Mutating a minibinder against an XRE family transcriptional regulator

The target is an XRE family transcriptional regulator from Alphaproteobacteria.

Target sequence: MLIPSRKCWRIMDKAITDLRAYDRAKVALETGDDELLPAEYVGRIIAGENPLRVWRDVRGMTQMALADASGVNRVQIANIESGIKAGSVATVKKLAEALNITVDELI

Starting minibinder: QLDYRTLLILVVRRGEGPDGAVVAIATADGEIILAFPARESNLRRAERELRRRGYPPDQVDAVIEYIRRRFFLRQ

Co-folded model of the target and the binder:
């Protein structure tokens, strides 16, 4: 059977695939399971800035505010952000929880 | 011409349906303008489309590279 046009079939196929991805993304945003990350912050991560500092800025938090919220010492936070220390798994988990993100976002 | 301050925003899912992870790119007002399974062919199409629409090349490059690192280097 001849398809009416290539553009028509590509649009339908793409729309079905994109519609399912669109619905999953909308649900994730509506439930709070995921969030939009502005491109300027993405650019800072790609340029090599430490993800901890970037996400702290996304949340509008100072190092001290993050220390208070996470229970991680402010100096330790500064050392992780500067690259002096990597931080233990337990430390990174506390920071991720305080920032309301997953550990993957910090690694 | 699009406003340079129009942000490309990434919604990234860890967790799997039949198609794997999905990507959504939205404008600053939160409107999703592209959504697709995280596959290389879709990513190339998204890059071309964002450039065709006139989004800043540095933002497009950063978003596309972030998606690659998150879905293709870690998967």
């Amino acid at each position: 059977m001849l398809i009416p046009s290539r553009k028509c079939w590509r649009i339908m196929d793409k729309a079905i695939t994109d519609l399912r991805a669109y619905d999953r993304a909308k649900v994730a945003l509506e439930t709070g399971d995921d969030e939009l990350l502005p491109a300027e912050y993405v650019g800072r991560i790609i340029a090599g800035e430490n993800p901890l500092r970037v996400w702290r800025d996304v949340r509008g938090m100072t190092q001290m505010a993050l220390a208070d919220a996470s229970g991680v010492n402010r100096v330790q936070i500064a050392n992780i952000e500067s690259g002096i220390k990597a931080g233990s798994v337990a430390t990174v988990k506390k920071l991720a929880e305080a920032l309301n993100i997953t550990v993957d976002e910090l690694i | 011409q699009l406003d340079y301050r129009t942000l490309l925003i990434l919604v990234v899912r860890r967790g799997e349906g039949p198609d794997g992870a999905v990507v959504a790119i939205a404008t600053a007002d939160g409107e999703i303008i592209l959504a697709f399974p995280a596959r290389e062919s879709n990513l190339r199409r998204a890059e071309r489309e964002l450039r065709r629409r006139g989004y800043p090349p540095d933002q497009v490059d950063a978003v596309i590279e972030y998606i690659r690192r998150r879905f293709f280097l870690r998967q």

All structures and binding outcomes here are computer predictions, not measurements.

The first design, Ile9Val/Arg13Lys/Tyr66Trp, is expected to bind about as well as the start, which remains the working design. In the binder's second helix, Trp66 keeps tyrosine's contacts with target Val42 and Ile46 but loses Ile45 and the hydrogen bond to Glu105. The first strand may compensate: Lys13 leaves target Arg24 and Ala28 for a salt bridge with Glu105, and Val9 makes a backbone hydrogen bond with target Leu37.

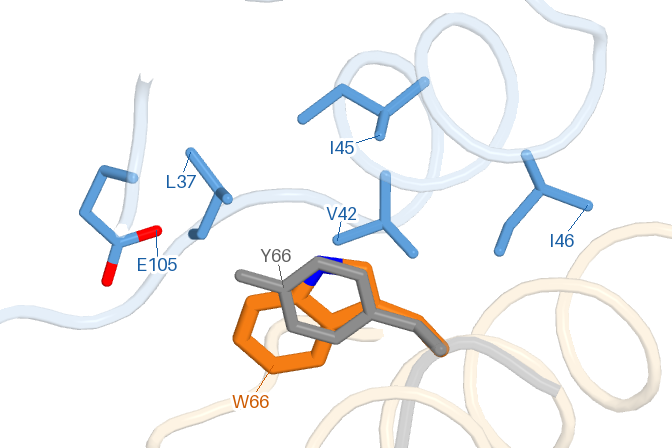
Tyr66Trp, with the old side chain in gray, the new in orange, and target residues including Val42, Ile46 and Glu105 in blue. Only one of the repeated predictions is pictured each time, with dashes for its possible hydrogen bonds; the text follows the consensus of the predictions, so the two can differ.

Leu10Val/Ile32Val/Ala35Gly is expected to be a much weaker binder. Ile32, in a binder loop, normally rests against target Tyr22 and Lys26, and Ala35, in the third strand, against Ala21 and Tyr22. All three mutations remove carbon, which probably loosens hydrophobic packing, though no reliable complex emerges to inspect.

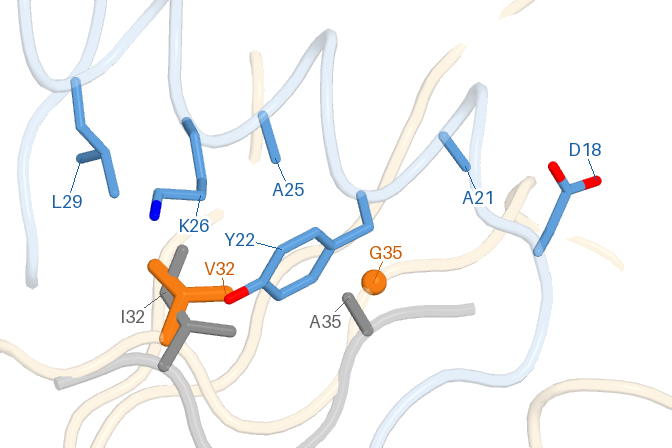
Ala35Gly and Ile32Val beside target Ala21, Tyr22, Ala25 and Lys26.

With Arg14Glu/Ala62Arg/Glu65Gln, the prediction is a weaker binder. In the second helix, Arg62 now meets target Gly43 and Gln65 keeps the contact with Ile46, while loop position 14 has no lasting partner before or after. These contacts do not explain the loss.

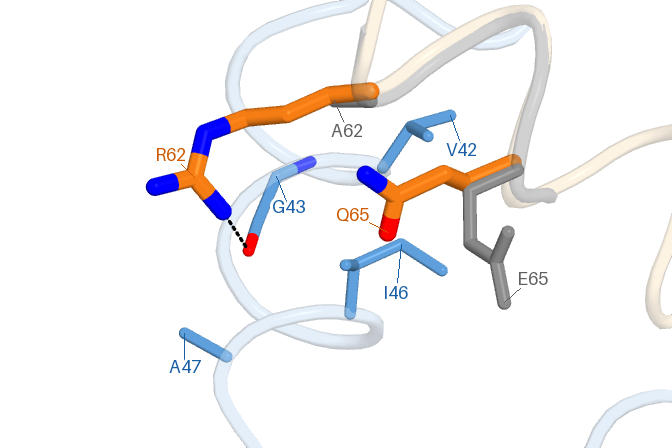
Ala62Arg and Glu65Gln near target Val42, Gly43 and Ile46.

Ala35Met/Tyr66Phe is predicted to bind far more weakly, and its placement is uncertain. Methionine may be too long for the space against target Ala21 and Tyr22, and phenylalanine lacks the hydroxyl for bonding to target Glu105. Either could be responsible.

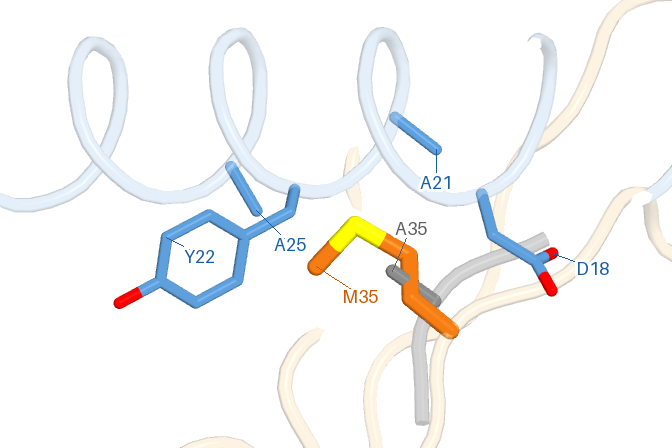
Ala35Met with target Asp18, Ala21, Tyr22 and Ala25.

A much weaker binder is also expected from Ala35Lys/Asn42Gln/Arg70Tyr, which has no dependable bound structure. It puts a long, charged side chain where alanine met the target helix and removes the second-helix arginine that paired with target Glu105. Binder Asn42, in the first helix, has no stable contact to lose.

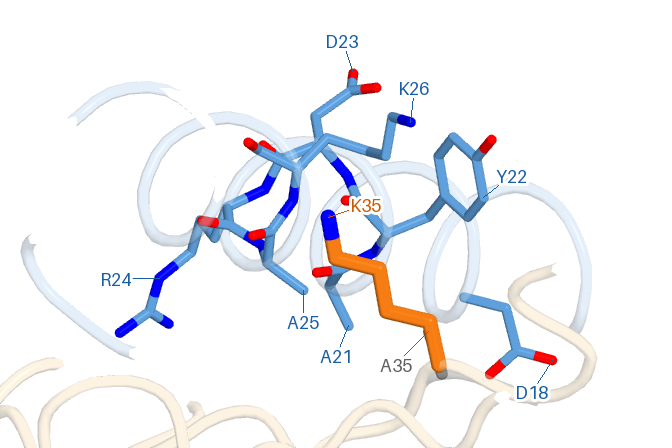
Ala35Lys, overlaid on the working design's pose, near target Ala21 and Tyr22.

Leu8Ile/Glu16Leu/Gly30Asp comes out as a weaker predicted binder. First-strand residue 8 still only grazes target Leu37, loop residue 16 still brushes Arg24, and Asp30 now lies against target Leu36. A carboxylate beside leucine may be unfavorable, but the contacts offer no firm cause.

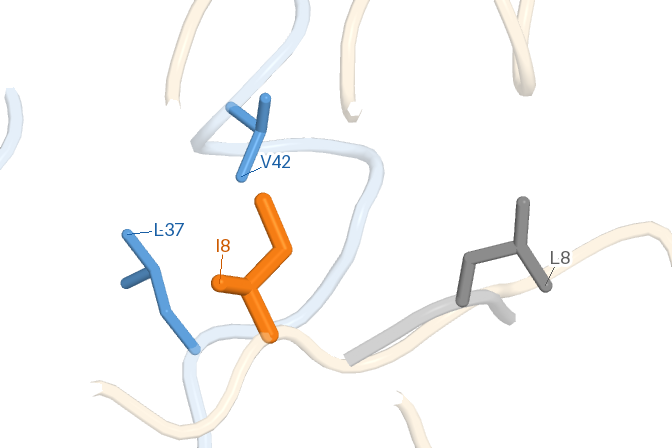
Leu8Ile near target Leu37 and Val42, with the old binder overlaid on the new pose.

Val11Met/Gly20Ser/Ala35Glu is expected to be a far weaker binder and cannot be placed reliably. In the working design, first-strand Val11 touches target Asp34 and the Gly20 backbone bonds to target Arg24. Glycine, methionine, lysine and glutamate at binder position 35 have now all accompanied large losses, suggesting that a methyl group suits this spot, although none is tested alone.

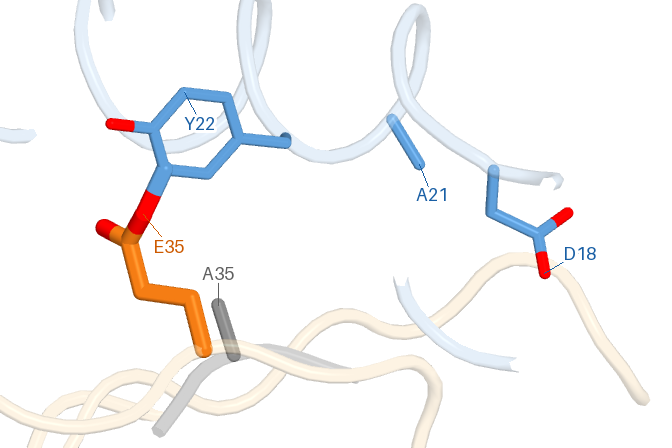
Ala35Glu beside target Asp18, Ala21 and Tyr22.

For Leu8Phe/Val12Lys/Tyr66Asp, predicted binding is much weaker, with no convincing complex. Binder residues 8 and 12 start with only marginal contacts, whereas Tyr66 covers target Val42, Ile45 and Ile46. Aspartate would uncover that hydrophobic patch and bring negative charge toward target Glu105, making it a plausible cause.

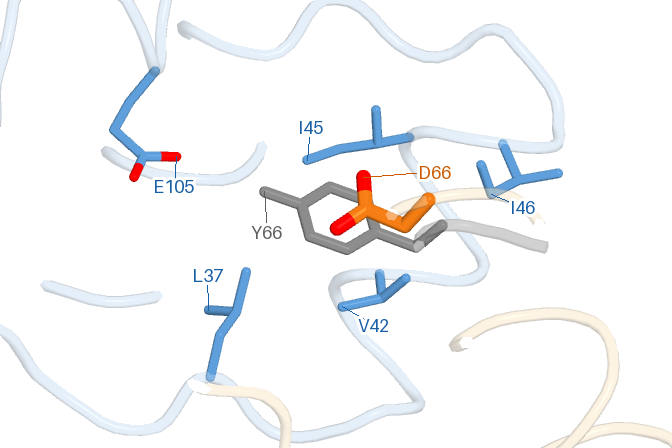
Tyr66Asp with target Val42, Ile45, Ile46 and Glu105.

Leu7Phe/Val11Glu/Ala24Ser is likewise expected to bind far more weakly. Without a trustworthy structure, the old contacts are the only guide: Glu11 could repel target Asp34, Phe7 could crowd target Pro38, and Ser24 adds a polar group to the second strand near target Ala25.

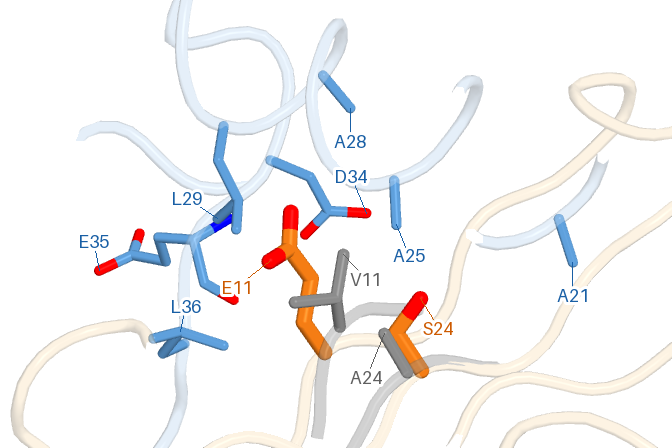
Val11Glu and Ala24Ser, overlaid on the working design's pose, near target Ala25, Asp34 and Leu36.

Leu8Ala/Gly20Asn is expected to be a stronger binder and becomes the working design. Where Leu8 skimmed target Leu37, Pro38 and Ala39, Ala8 sits against Leu36. Asn20 keeps its loop's backbone bond to target Arg24, and binder Ile32 gains target Leu29. The smaller residue 8 may let the first strand settle closer, though the two mutations are not separated. Binder Arg14 also comes up against target Arg24, despite their like charges.

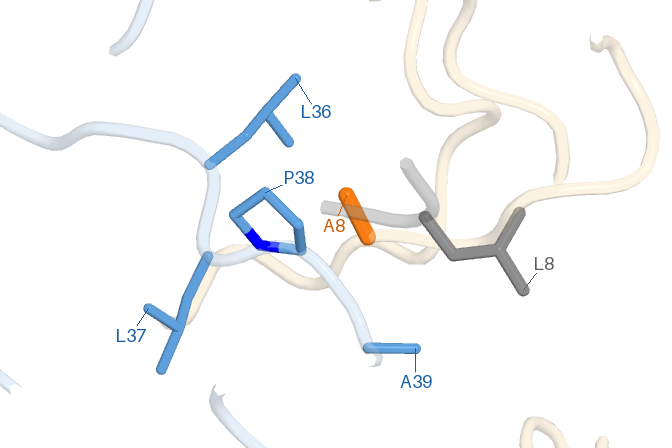
Leu8Ala beside target Leu36, Leu37, Pro38 and Ala39.

On this background, Arg13Ile/Ile32Ala/Ala35Lys gives a much weaker predicted binder with no well-defined placement. Arg13 has little contact to give up here, but Ile32 spans target Tyr22, Ala25, Lys26 and Leu29, a surface alanine is unlikely to cover. Lysine may again crowd position 35.

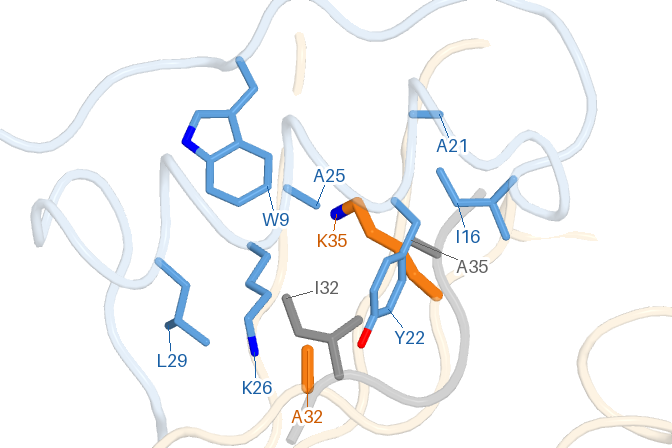
Ala35Lys and Ile32Ala near target Ala21, Tyr22, Lys26 and Leu29.

Leu10Asn/Glu49Met leaves expected binding about unchanged and is not kept. First-strand Leu10 lies against target Ala25, Leu29, Asp34 and Glu35, whereas Asn10 only brushes Glu35 and Leu36. In the first helix, residue 49 loses target Ile16. The contacts do not show why losing this packing costs so little.

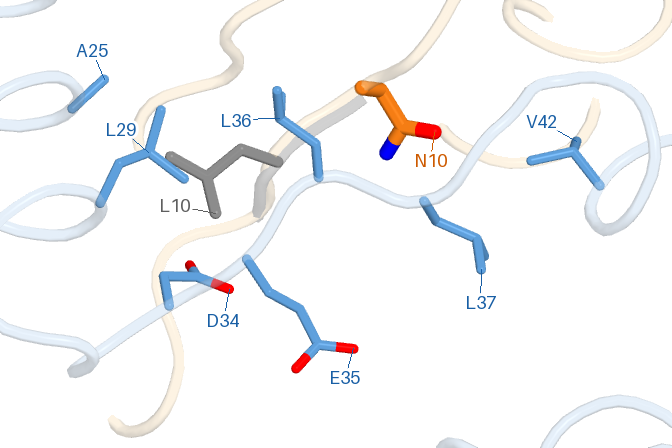
Leu10Asn among target Ala25, Leu29, Asp34, Glu35 and Leu36.

Thr6Asn/Ile9Val/Glu65Ala yields a stronger predicted binder, and all three mutations are carried forward. Loop residue 6 has no regular partner, Val9 keeps the backbone bond to target Leu37 while losing Val42, and Ala65 still meets target Ile46. Elsewhere, binder Arg14 trades its like-charge encounter for salt bridges with target Asp33 and Asp34, and binder Arg69 shifts from Ile46 to the Ile45 backbone. Removing a charge beside hydrophobic Ile46 may help, but the earlier design containing Gln65 lost ground, so that cannot be assumed.

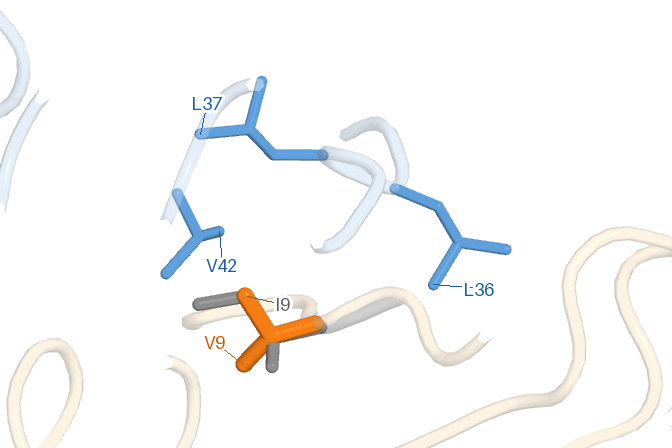
Ile9Val with target Leu36, Leu37 and Val42.

Leu10Thr/Phe36His/Tyr66His is expected to be a much weaker binder, with no reliable docking. Position 10 has already tolerated a polar residue, and third-strand Phe36 hardly reaches target Asp18 and Ala21. Suspicion therefore falls on His66, a smaller, more polar cover for target Val42, Ile45 and Ile46, although His36 could also disturb the binder's own fold.

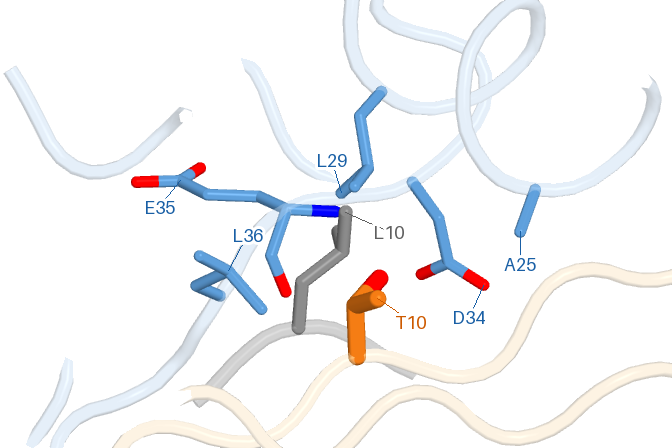
Leu10Thr near target Ala25, Leu29, Asp34 and Glu35.

The loop mutations Ala28Leu/Asp29Ala make essentially no difference to predicted binding, so the working design stands. Leu28 reaches target Pro38, while residue 29 stays without a steady partner. The added packing may be offset by the loss of salt bridges from binder Arg13 and Arg14 to target Asp104 and Asp34.

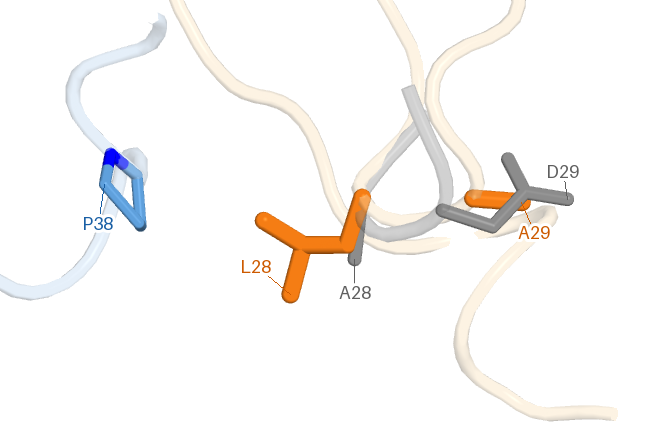
Ala28Leu and Asp29Ala with target Pro38.

Tyr4Glu/Val12Ile/Asp29Ala is expected to be a stronger binder and takes over as the working design. Val12 touched target Ala28, whereas the longer Ile12 lies against Arg24 and Ala25 and retains the branching that suits a strand. Loop residues 4 and 29 make no lasting contact, so Ile12 is the likeliest contributor, though it is not isolated. Meanwhile binder Arg69 bonds to the backbone of target Ile107, and binder Arg14 gives up its salt bridges and returns beside Arg24.

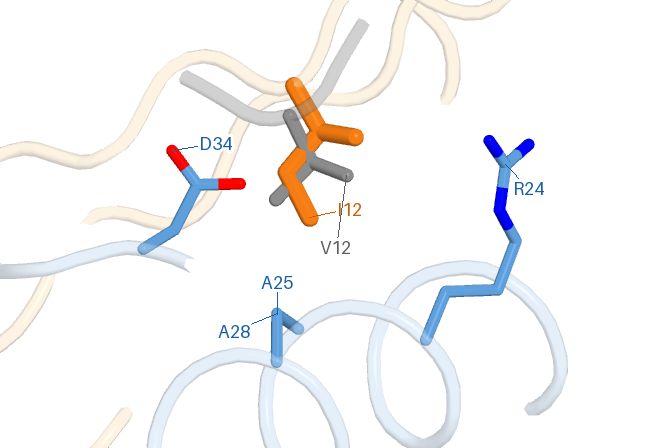
Val12Ile beside target Arg24, Ala25, Ala28 and Asp34.

With Arg13Tyr/Phe36His/Arg70Asp, a far weaker binder is expected. Arg13 had paired with target Asp104, and Arg70 with both Asp104 and Glu105; neither replacement holds a contact. His36 remains at the fringe of target Asp18 and Ala21. Lost charge complementarity with the acidic Asp104 and Glu105 is the simplest reading.

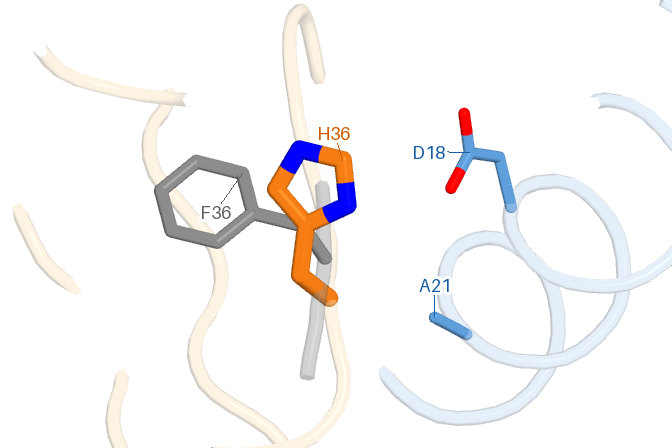
Phe36His near target Asp18 and Ala21.

Leu7Val/Gly30Met/Arg69Val is predicted to bind much more weakly and gives no credible complex. In the working design, Leu7 pairs backbone to backbone with target Ala39, Gly30 lies close to target Leu36, and Arg69 bonds to target Ile107. Valine cannot replace arginine's side-chain hydrogen bond, and methionine may crowd the loop, but their shares are unknown.

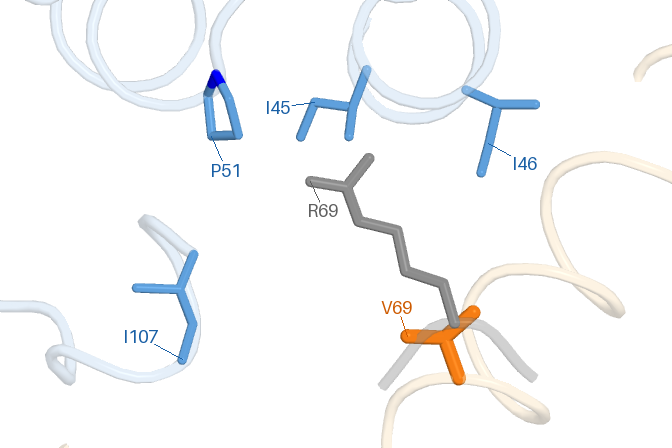
Arg69Val, overlaid on the working design's pose, near target Ile45, Ile46, Pro51 and Ile107.

The best design overall carries Tyr4Glu/Thr6Asn/Leu8Ala/Ile9Val/Val12Ile/Gly20Asn/Asp29Ala/Glu65Ala. It is expected to be a much stronger binder than the start, and its interface is modelled with confidence.

Final sequence: QLDERNLAVLVIRRGEGPDNAVVAIATAAGEIILAFPARESNLRRAERELRRRGYPPDQVDAVIAYIRRRFFLRQ

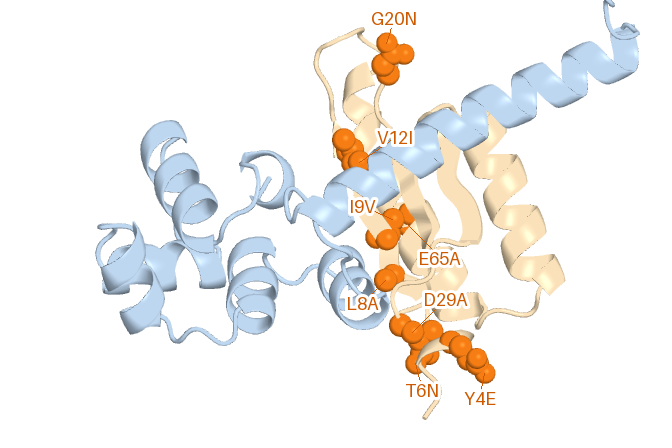
The final complex, with the target in pale blue, the binder in pale orange and side chains that differ from the start as orange spheres.

Against this target, the predictions favor a first strand whose residues 7 and 9 pair with the backbone of target Ala39 and Leu37, with a small alanine at 8 against Leu36. The target helix from Ala21 to Leu29 is best met by aliphatic side chains: isoleucine at binder positions 12 and 32 and alanine at 35, with some freedom at 10. On the binder's second helix, they favor a large aromatic at 66 over target Val42 and Ile46, and alanine suffices at 65. Positive side chains at 13 and 70 complement target Asp104 and Glu105, and arginine at 69 reaches the target backbone.

Because every design combines mutations, the cautions are inferences. The predictions argue against replacing binder Ala35 or Gly30, shortening Ile32, putting aspartate or histidine at 66, and placing acidic side chains at 11 or 70, where they would face the target's own carboxylates.